Researcher: The target is a DUF7079 domain-containing protein from Burkholderiaceae, possibly just one domain of it.

Target sequence: MGNPIDEKEKERIWATMAEFFVDNEIDYDYHAAKICAYPLQDLKEIFFREVAPVCGPNILTPIPPVWLSFDDEWVVREVKELLSKCRKSPLFRIRHELNVLYFRATLRHIWPEVEQAIKRQKDSGKRD

Starting minibinder sequence: RRRRRERYKEFREDLNITYFKLNKLLDEVDEDDEDGKYFMKIYFYVMLIMIKIMIRLDKELEQ

Here is the predicted structure of the unmutated complex.
Amino acid sequence: MGNPIDEKEKERIWATMAEFFVDNEIDYDYHAAKICAYPLQDLKEIFFREVAPVCGPNILTPIPPVWLSFDDEWVVREVKELLSKCRKSPLFRIRHELNVLYFRATLRHIWPEVEQAIKRQKDSGKRD
Amino acid sequence: RRRRRERYKEFREDLNITYFKLNKLLDEVDEDDEDGKYFMKIYFYVMLIMIKIMIRLDKELEQ
């Protein structure tokens, strides 16, 4: 029986997923372990629709210096702002949908690393 | 020495740079202005084309 993701849980997921967008070495298993209890499809939607539009520019702009880590409070504020704009503006919502499609395409090689790490952490819990 | 795979990677990076510049330009657009409304139409069309190209490039890089 899965529990709904509450607001504080979403904020933790947002901050955790931002670590997949740093311009640094990424320990996928370490971060995936923090969120692997949530359904994979929900995590995929949050990744592409909520986190990528906020944090994705960090990896789309190759001009140094870029962020080696994200401030958790900044990430949470920016995601909330994004979602608020989507609720208030039909034009922003259309722009957002196009950006999500672009991030799904351009981050195709990143998501499998995240997905496999999530699956590994889920599987480690089943060996009991 | 030229390699098709390296040329695809360079083009992919150029598309991401173009995407970034296009979206920065959109942040400067006045949606109430007639030129701004025209730019919004071009933006939607160009974004759809860029998405299709990116998907194609990533398929080519996987081969």

Modeller: All structures and outcomes here are computed, with each effect coming from a comparison of predicted interfaces rather than a measurement.

Researcher: In the binder, Tyr19 hydrogen-bonds to the target's Asn99 and lies against Tyr102 and Phe103, while Glu62 forms a salt bridge with the target's Arg108. Could changing tyrosine 19 to glutamate and glutamate 62 to isoleucine cost the binder some of its predicted grip?

Modeller: Yes, the predicted grip loosens greatly, and the mutant has no reliable placement on the target. Putting a charge beside aromatic rings may be costly, as may losing the salt bridge, but the two effects can't be separated.

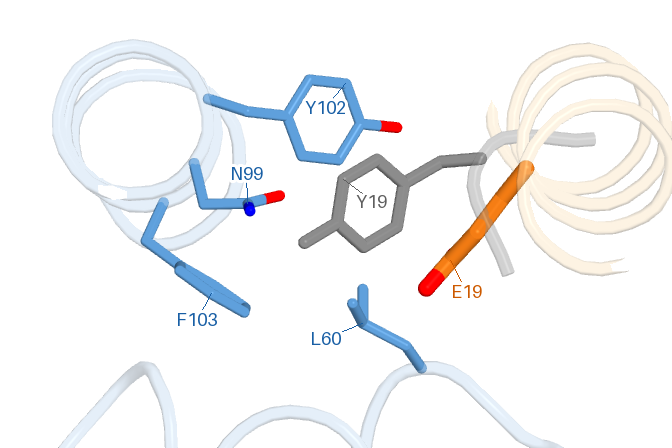
Tyrosine 19 to glutamate, overlaid on the earlier pose, with the old side chain gray, the new one orange and the target's Leu60, Asn99, Tyr102 and Phe103 blue. In every panel, a dashed line is a polar contact in that particular model; the description keeps to bonds found in a majority of the models.

Researcher: The binder's Asn16 touches the target's Leu60 and hydrogen-bonds to Tyr102 and Thr106. If we change asparagine 16 to isoleucine, do we lose predicted affinity?

Modeller: Yes, predicted affinity falls sharply, again without a dependable pose. Isoleucine's side chain cannot form hydrogen bonds, and its branched shape may crowd a spot that suits something small and polar.

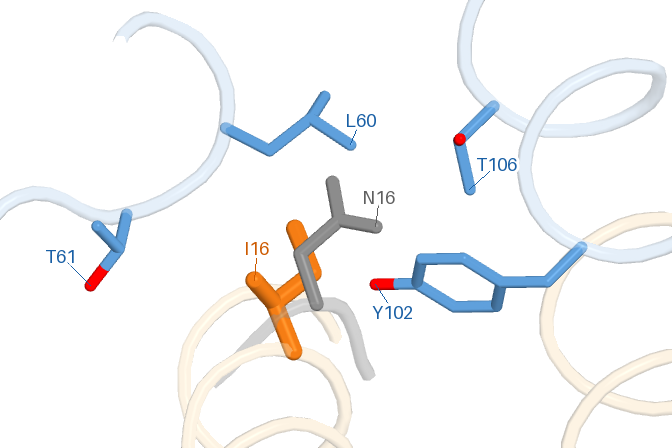
Asparagine 16 to isoleucine, near the target's Leu60, Thr61, Tyr102 and Thr106.

Researcher: The binder's Glu13 only grazes the target's Pro62. Glutamate 13 to serine: good idea or bad idea for binding?

Modeller: Neither, really. Predicted binding holds steady. Serine also just brushes Pro62, so this position probably contributes little. We keep the starting design.

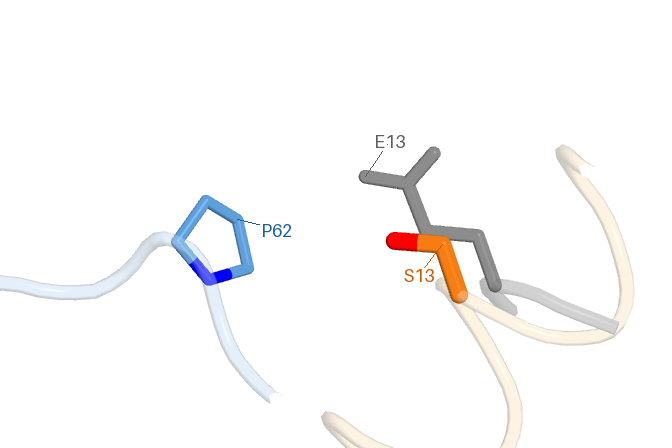
Glutamate 13 to serine, beside the target's Pro62.

Researcher: On the binder's second helix, Asp58 makes faint contact with the target's Ala105, Thr106, Arg108 and His109. If aspartate 58 became phenylalanine, would modelled binding suffer?

Modeller: No, it is expected to hold steady. The ring settles against Arg108 and His109, but the binder's Arg12 loses a hydrogen bond to the target's Thr106 backbone. Gain and loss may cancel, and the mutation isn't kept.

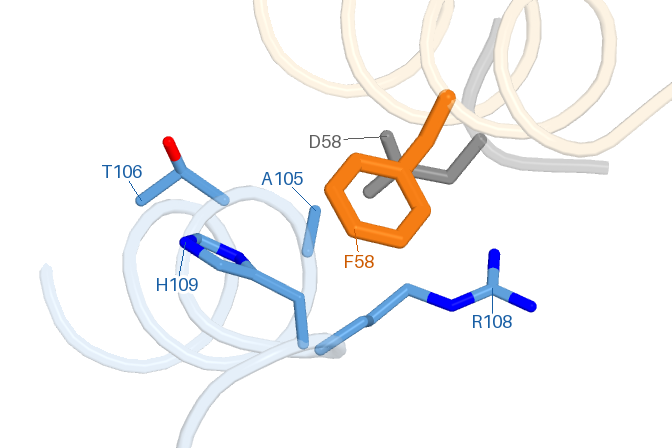
Aspartate 58 to phenylalanine, with the target's Ala105, Thr106, Arg108 and His109.

Researcher: Back to the binder's Tyr19, which meets the target's Asn99, Tyr102 and Phe103. Would the tyrosine 19 to isoleucine mutant hurt the predicted grip?

Modeller: No, it is predicted to improve it, and this becomes the best design so far. Isoleucine rests against Tyr102 alone. Elsewhere, the binder's Glu31 gains a hydrogen bond to the target's Ser89 and its Phe44 reaches Leu91 and Arg95, though binder residues 16 and 54 lose some contacts. A greasy side chain seems sufficient here, and shedding the tyrosine may let the helices seat differently.

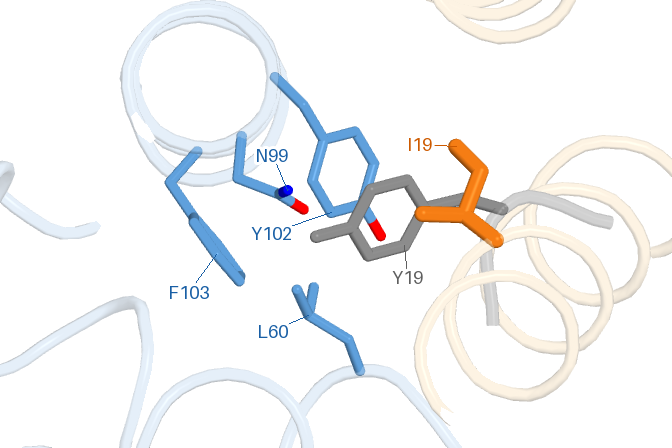
Tyrosine 19 to isoleucine, with the target's Leu60, Asn99, Tyr102 and Phe103.

Researcher: In that design, the binder's Tyr43 leans on the target's Arg95 and hydrogen-bonds to Asn99. In which direction does tyrosine 43 to isoleucine push predicted binding?

Modeller: Upward in the prediction, so it joins Ile19 in the best design so far. Ile43 itself has no consistent contact with the target. However, the binder's Asn23 gains a hydrogen bond to Arg95, its Asn16 gains one to the Leu60 backbone, and its Lys37 meets Leu91, while a few contacts with the target's Leu60, Thr61 and Ile63 go. The benefit is probably indirect, with a smaller side chain making room for others.

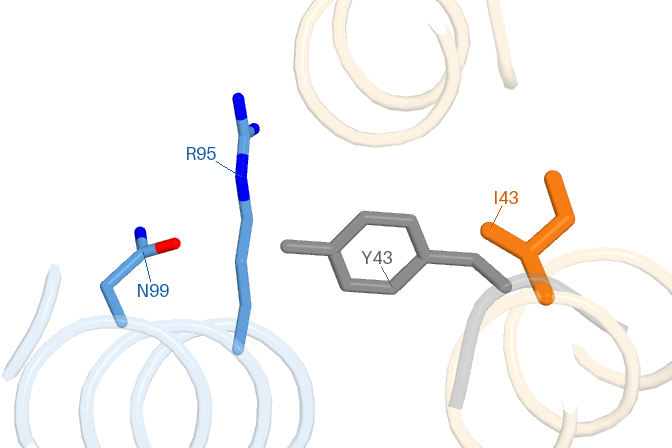
Tyrosine 43 to isoleucine, near the target's Arg95 and Asn99.

Researcher: The binder's Phe44 covers the target's Leu91, Ile94, Arg95 and Leu98, and its Leu48 also touches Leu98. Could phenylalanine 44 to methionine with leucine 48 to isoleucine cost some predicted grip?

Modeller: Yes, the modelled grip loosens. Met44 keeps those contacts except Leu91, and Ile48 still meets Leu98. Either the lost contact or isoleucine's branching close to the helix backbone could be responsible. We keep neither mutation.

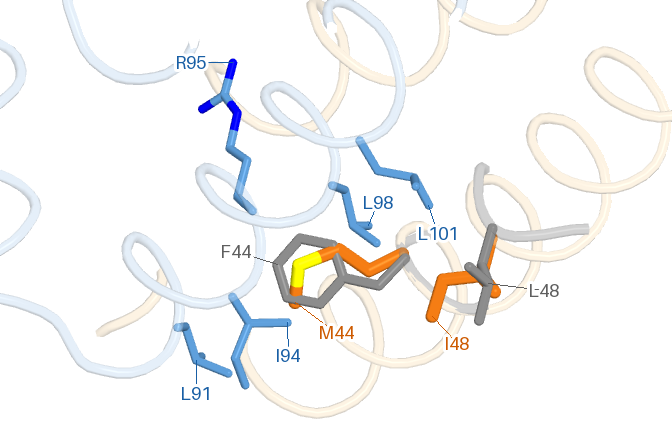
Phenylalanine 44 to methionine and leucine 48 to isoleucine, with the target's Leu91, Ile94, Arg95, Leu98 and Leu101.

Researcher: The binder's Ile51 sits against the target's Leu101 and Tyr102. If we change isoleucine 51 to tyrosine, do we lose predicted affinity?

Modeller: Yes, predicted affinity falls a long way. Tyrosine touches Leu98 and Tyr102 and hydrogen-bonds to Asn99 and the Leu98 backbone, but it leaves Leu101. This hydrophobic patch probably suits a compact side chain, and new hydrogen bonds don't make up for a poorer fit.

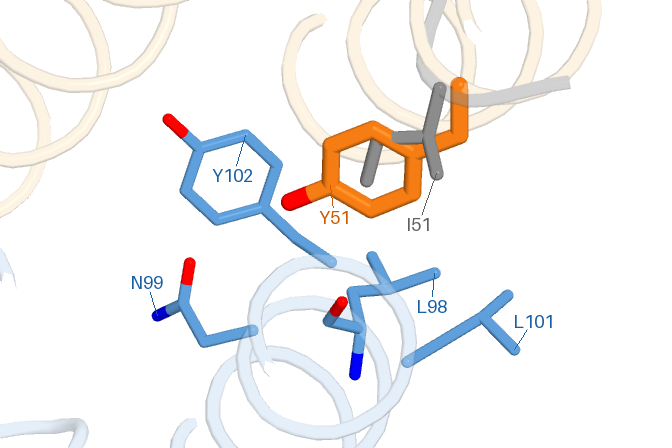
Isoleucine 51 to tyrosine, among the target's Leu98, Asn99, Leu101 and Tyr102.

Researcher: The binder's Asn23 hydrogen-bonds to the target's Arg95 and Asn99 through its side chain, and to Arg95 through its backbone. Asparagine 23 to glutamine: good idea or bad idea for binding?

Modeller: Bad idea by the prediction; binding drops steeply. Glutamine keeps the backbone bond and the bond to Asn99, but loses the side-chain bond to Arg95. The amide is the same, so one extra carbon probably carries it out of position.

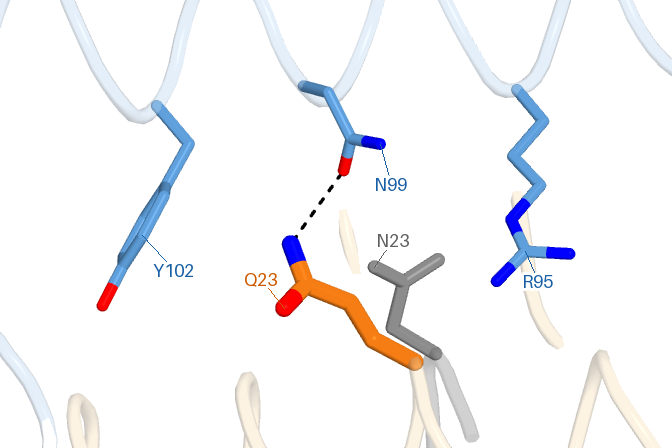
Asparagine 23 to glutamine, with the target's Arg95, Asn99 and Tyr102.

Researcher: The binder's Ile19 rests against the target's Tyr102. If isoleucine 19 became phenylalanine, would modelled binding suffer?

Modeller: No, it is predicted to hold steady. The ring touches Asn99 as well as Tyr102. The binder's first helix gains hydrogen bonds to the target's Tyr102 and Thr106, while its second loses contacts with Leu91, Ala105 and Arg108. Either hydrophobic residue seems to serve, which suggests the original tyrosine's drawback was more its hydroxyl than its ring. Ile19 stays.

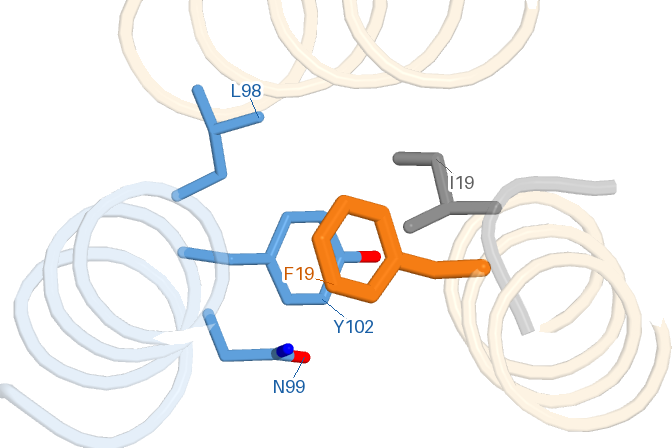
Isoleucine 19 to phenylalanine, near the target's Leu98, Asn99 and Tyr102.

Researcher: The binder's Phe20 contacts the target's Thr61 and Pro64, and its Asn23 bonds to Arg95 and Asn99. Would a mutant with phenylalanine 20 to tyrosine and asparagine 23 to glutamate hurt the predicted grip?

Modeller: Yes, it is expected to weaken binding greatly. The binder shifts, neither new residue keeps a stable contact, and contacts with the target's Pro62, Leu91 and Arg108 disappear. Glutamate is as long as glutamine, so it may misfit likewise despite the positive Arg95, but the tyrosine could share the blame.

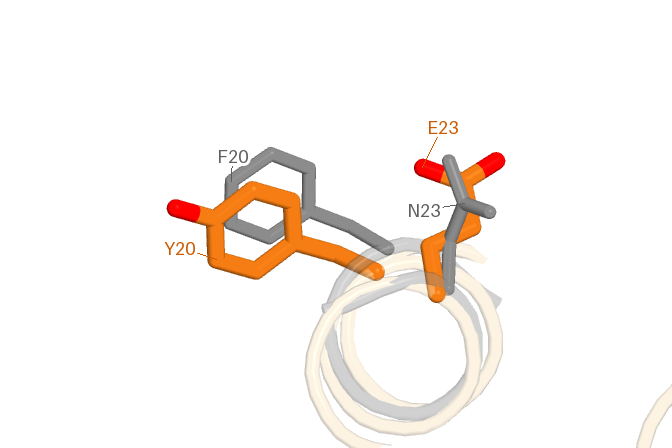
Phenylalanine 20 to tyrosine and asparagine 23 to glutamate, with the old binder overlaid on the new pose and no target residue near enough to draw.

Researcher: The binder's Lys41 touches the target's Leu91, and its Phe44 spans Leu91, Ile94, Arg95 and Leu98. In which direction does lysine 41 to arginine with phenylalanine 44 to methionine push predicted binding?

Modeller: Nowhere; the prediction stays put, and neither is kept. Arg41 still touches Leu91, Met44 again gives it up, and the binder's Asn23 loses its bond to the target's Asn99. Methionine seems tolerable, which casts suspicion on Ile48 in the earlier pair, unless arginine is compensating here.

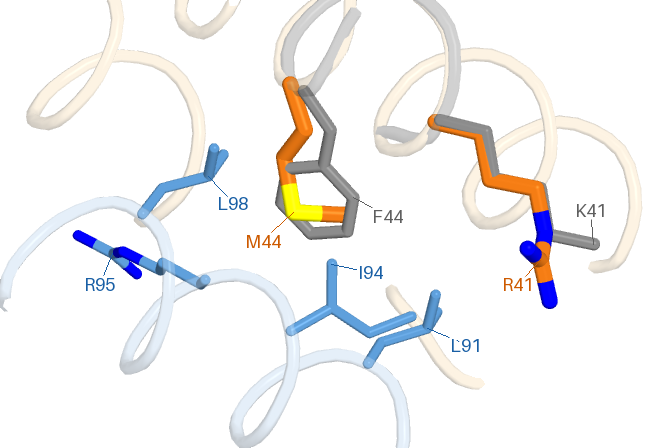
Lysine 41 to arginine and phenylalanine 44 to methionine, with the target's Leu91, Ile94, Arg95 and Leu98.

Researcher: The binder's Leu26 lies along the target's Arg95. Could leucine 26 to tyrosine cost some predicted grip?

Modeller: Yes, the modelled grip loosens badly. Tyrosine still meets Arg95, while the binder's Met47 gains contact with the target's Leu98 and its Lys41 loses Leu91. Those changes don't explain so large a drop, though the ring may be too bulky.

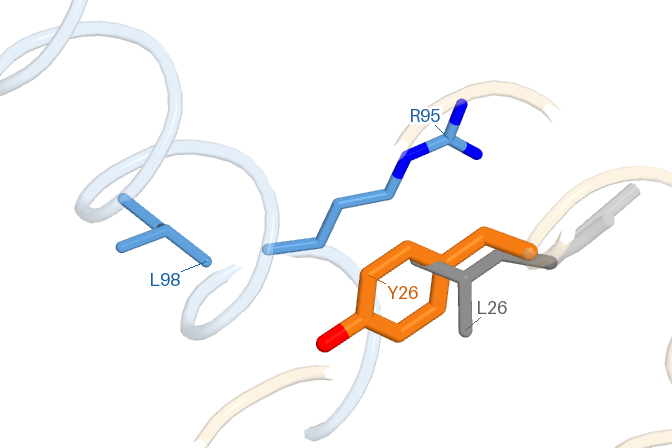
Leucine 26 to tyrosine, beside the target's Arg95 and Leu98.

Researcher: In the binder's loop, Glu31 hydrogen-bonds to the target's Ser89. If we change glutamate 31 to leucine, do we lose predicted affinity?

Modeller: Yes, predicted affinity falls. Leucine cannot make that bond and only skims the target's Leu91, so it apparently gives up a polar contact for very little hydrophobic gain.

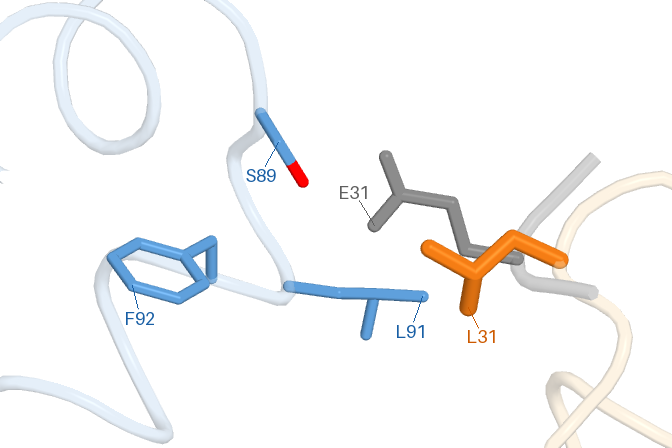
Glutamate 31 to leucine, near the target's Ser89, Leu91 and Phe92.

Researcher: The binder's Ile19 has the target's Tyr102 as its partner. Isoleucine 19 to glycine: good idea or bad idea for binding?

Modeller: Bad idea; predicted binding plunges, and no trustworthy pose emerges. Glycine offers Tyr102 no side chain and tends to destabilize helices. Since isoleucine and phenylalanine both serve, this position probably needs real hydrophobic bulk.

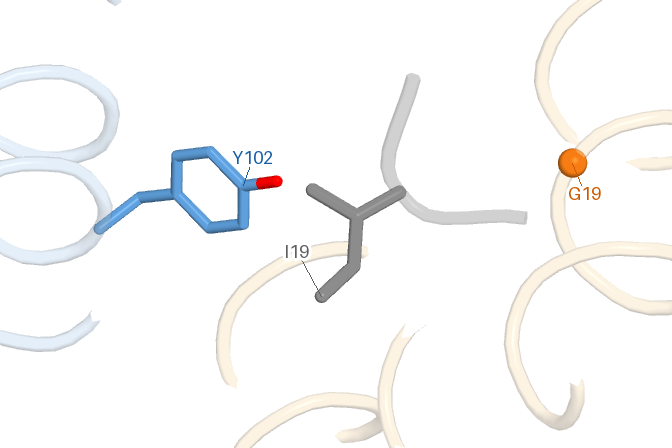
Isoleucine 19 to glycine, overlaid on the earlier pose beside the target's Tyr102.

Researcher: The binder's Lys21 hardly reaches the target's Ile63, while its Glu62 pairs with Arg108 and hydrogen-bonds to His109. If lysine 21 became methionine and glutamate 62 became tryptophan, would modelled binding suffer?

Modeller: No, it is expected to hold steady. Met21 remains marginal, and Trp62 loses the salt bridge but lies against His109 and hydrogen-bonds to it. New contacts with the target's Leu60, Ile63 and Leu98 may offset the losses at Arg108. The bridge looks replaceable, which makes Glu19 the likelier culprit in the first mutant. Neither mutation is kept.

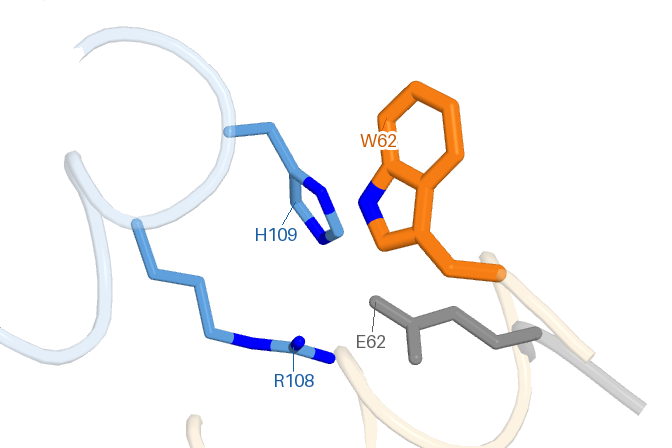
Glutamate 62 to tryptophan, with the target's Arg108 and His109.

Researcher: The binder's Asn16 touches the target's Tyr102 and hydrogen-bonds to it and to the Leu60 backbone, while its Phe20 contacts Thr61 and Pro64. Would a mutant with asparagine 16 to serine and phenylalanine 20 to leucine hurt the predicted grip?

Modeller: No, it is predicted to improve it, and both mutations enter the best design so far. Ser16 hydrogen-bonds to Tyr102 through its side chain and backbone, and Leu20 nestles against Leu60 and Tyr102. The smaller pair may fit more snugly around Tyr102, with serine keeping the polarity that isoleucine lacked. Neither can be credited alone.

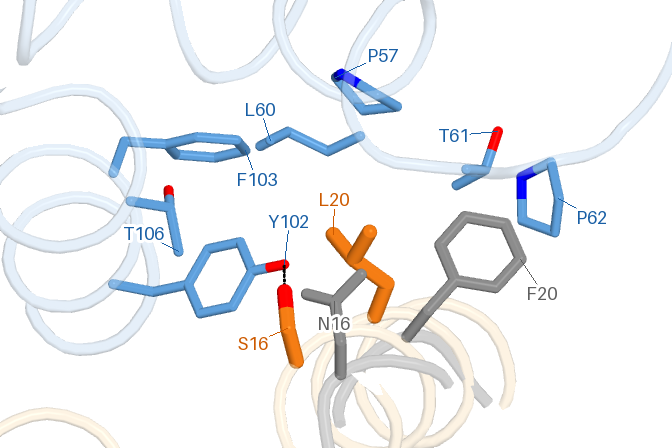
Asparagine 16 to serine and phenylalanine 20 to leucine, with the target's Pro57, Leu60, Thr61, Pro62, Tyr102, Phe103 and Thr106.

Researcher: The binder's Ile55 touches the target's Leu101 and Ala105. In which direction does isoleucine 55 to leucine push predicted binding?

Modeller: Downward, in the prediction. Leucine keeps Ala105 but loses Leu101. The two side chains are the same size, so the placement of the branch probably matters. Ile55 stays.

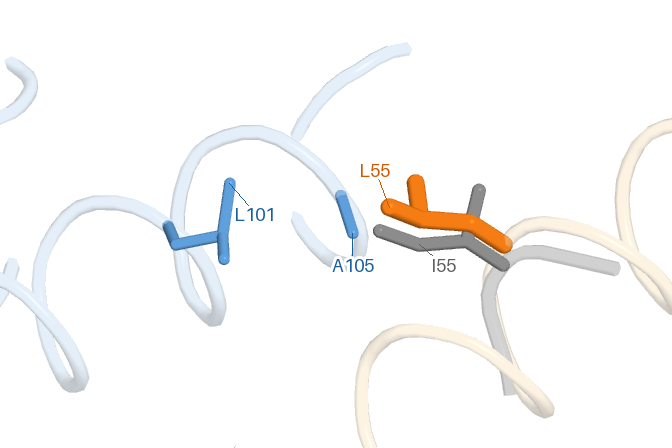
Isoleucine 55 to leucine, next to the target's Leu101 and Ala105.

Researcher: The binder's Phe44 still covers the target's Leu91, Ile94, Arg95 and Leu98. Could phenylalanine 44 to asparagine cost some predicted grip?

Modeller: No, the predicted grip stays as before. Asparagine retains those contacts except Leu91, and the binder's Leu20 picks up the target's Pro57. The ring appears dispensable despite its hydrophobic surroundings, but with no gain, we keep Phe44.

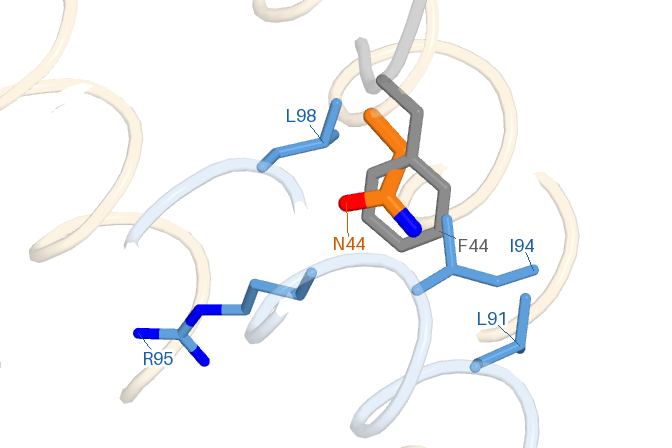
Phenylalanine 44 to asparagine, with the target's Leu91, Ile94, Arg95 and Leu98.

Researcher: Which design comes out best overall?

Modeller: The one combining asparagine 16 to serine, tyrosine 19 to isoleucine, phenylalanine 20 to leucine and tyrosine 43 to isoleucine. It is predicted to bind far better than the start, with a confidently modelled interface.

Its sequence is: RRRRRERYKEFREDLSITILKLNKLLDEVDEDDEDGKYFMKIIFYVMLIMIKIMIRLDKELEQ

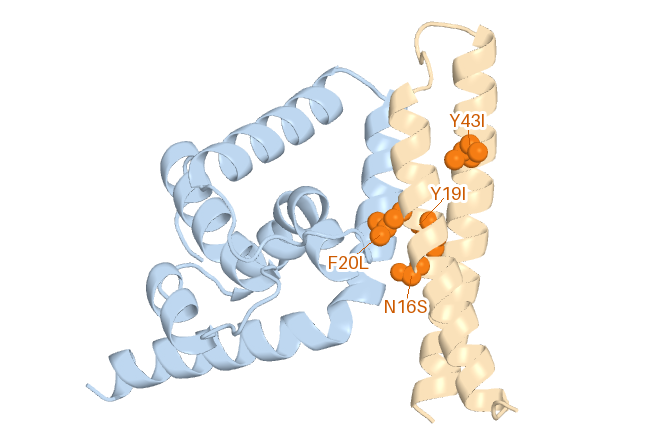
The whole final complex, with the target pale blue, the binder pale orange and the side chains that differ from the start as orange spheres.

Researcher: So what does this target want from a binder?

Modeller: The predictions favor a close fit around the target's Tyr102, with a small polar residue at binder position 16, isoleucine or phenylalanine at 19, and leucine at 20 alongside Ser16. Over the target's Leu98, Leu101 and Ala105, they favor the binder's Ile51, Ile55 and probably Leu48, where shape seems to count as much as hydrophobicity.

Around the target's Arg95, they favor the binder's Asn23 for its hydrogen bonds, Leu26 for its fit, and isoleucine over tyrosine at 43. The binder's Asp27 also keeps a salt bridge to Arg95, though no mutant probes it. In the binder's loop, Glu31 is favored for its bond to the target's Ser89. Binder positions 13, 44 and 58 look more forgiving, as do 21, 41 and 62, judging from paired mutations.

The predictions argue against tyrosine at binder positions 26 or 51, a longer side chain at 23, isoleucine at 16, leucine at 31 or 55, and glycine or probably a negative charge at 19. Every predicted gain comes with smaller side chains, so the favored approach is to fit this surface closely while preserving its well-placed hydrogen bonds.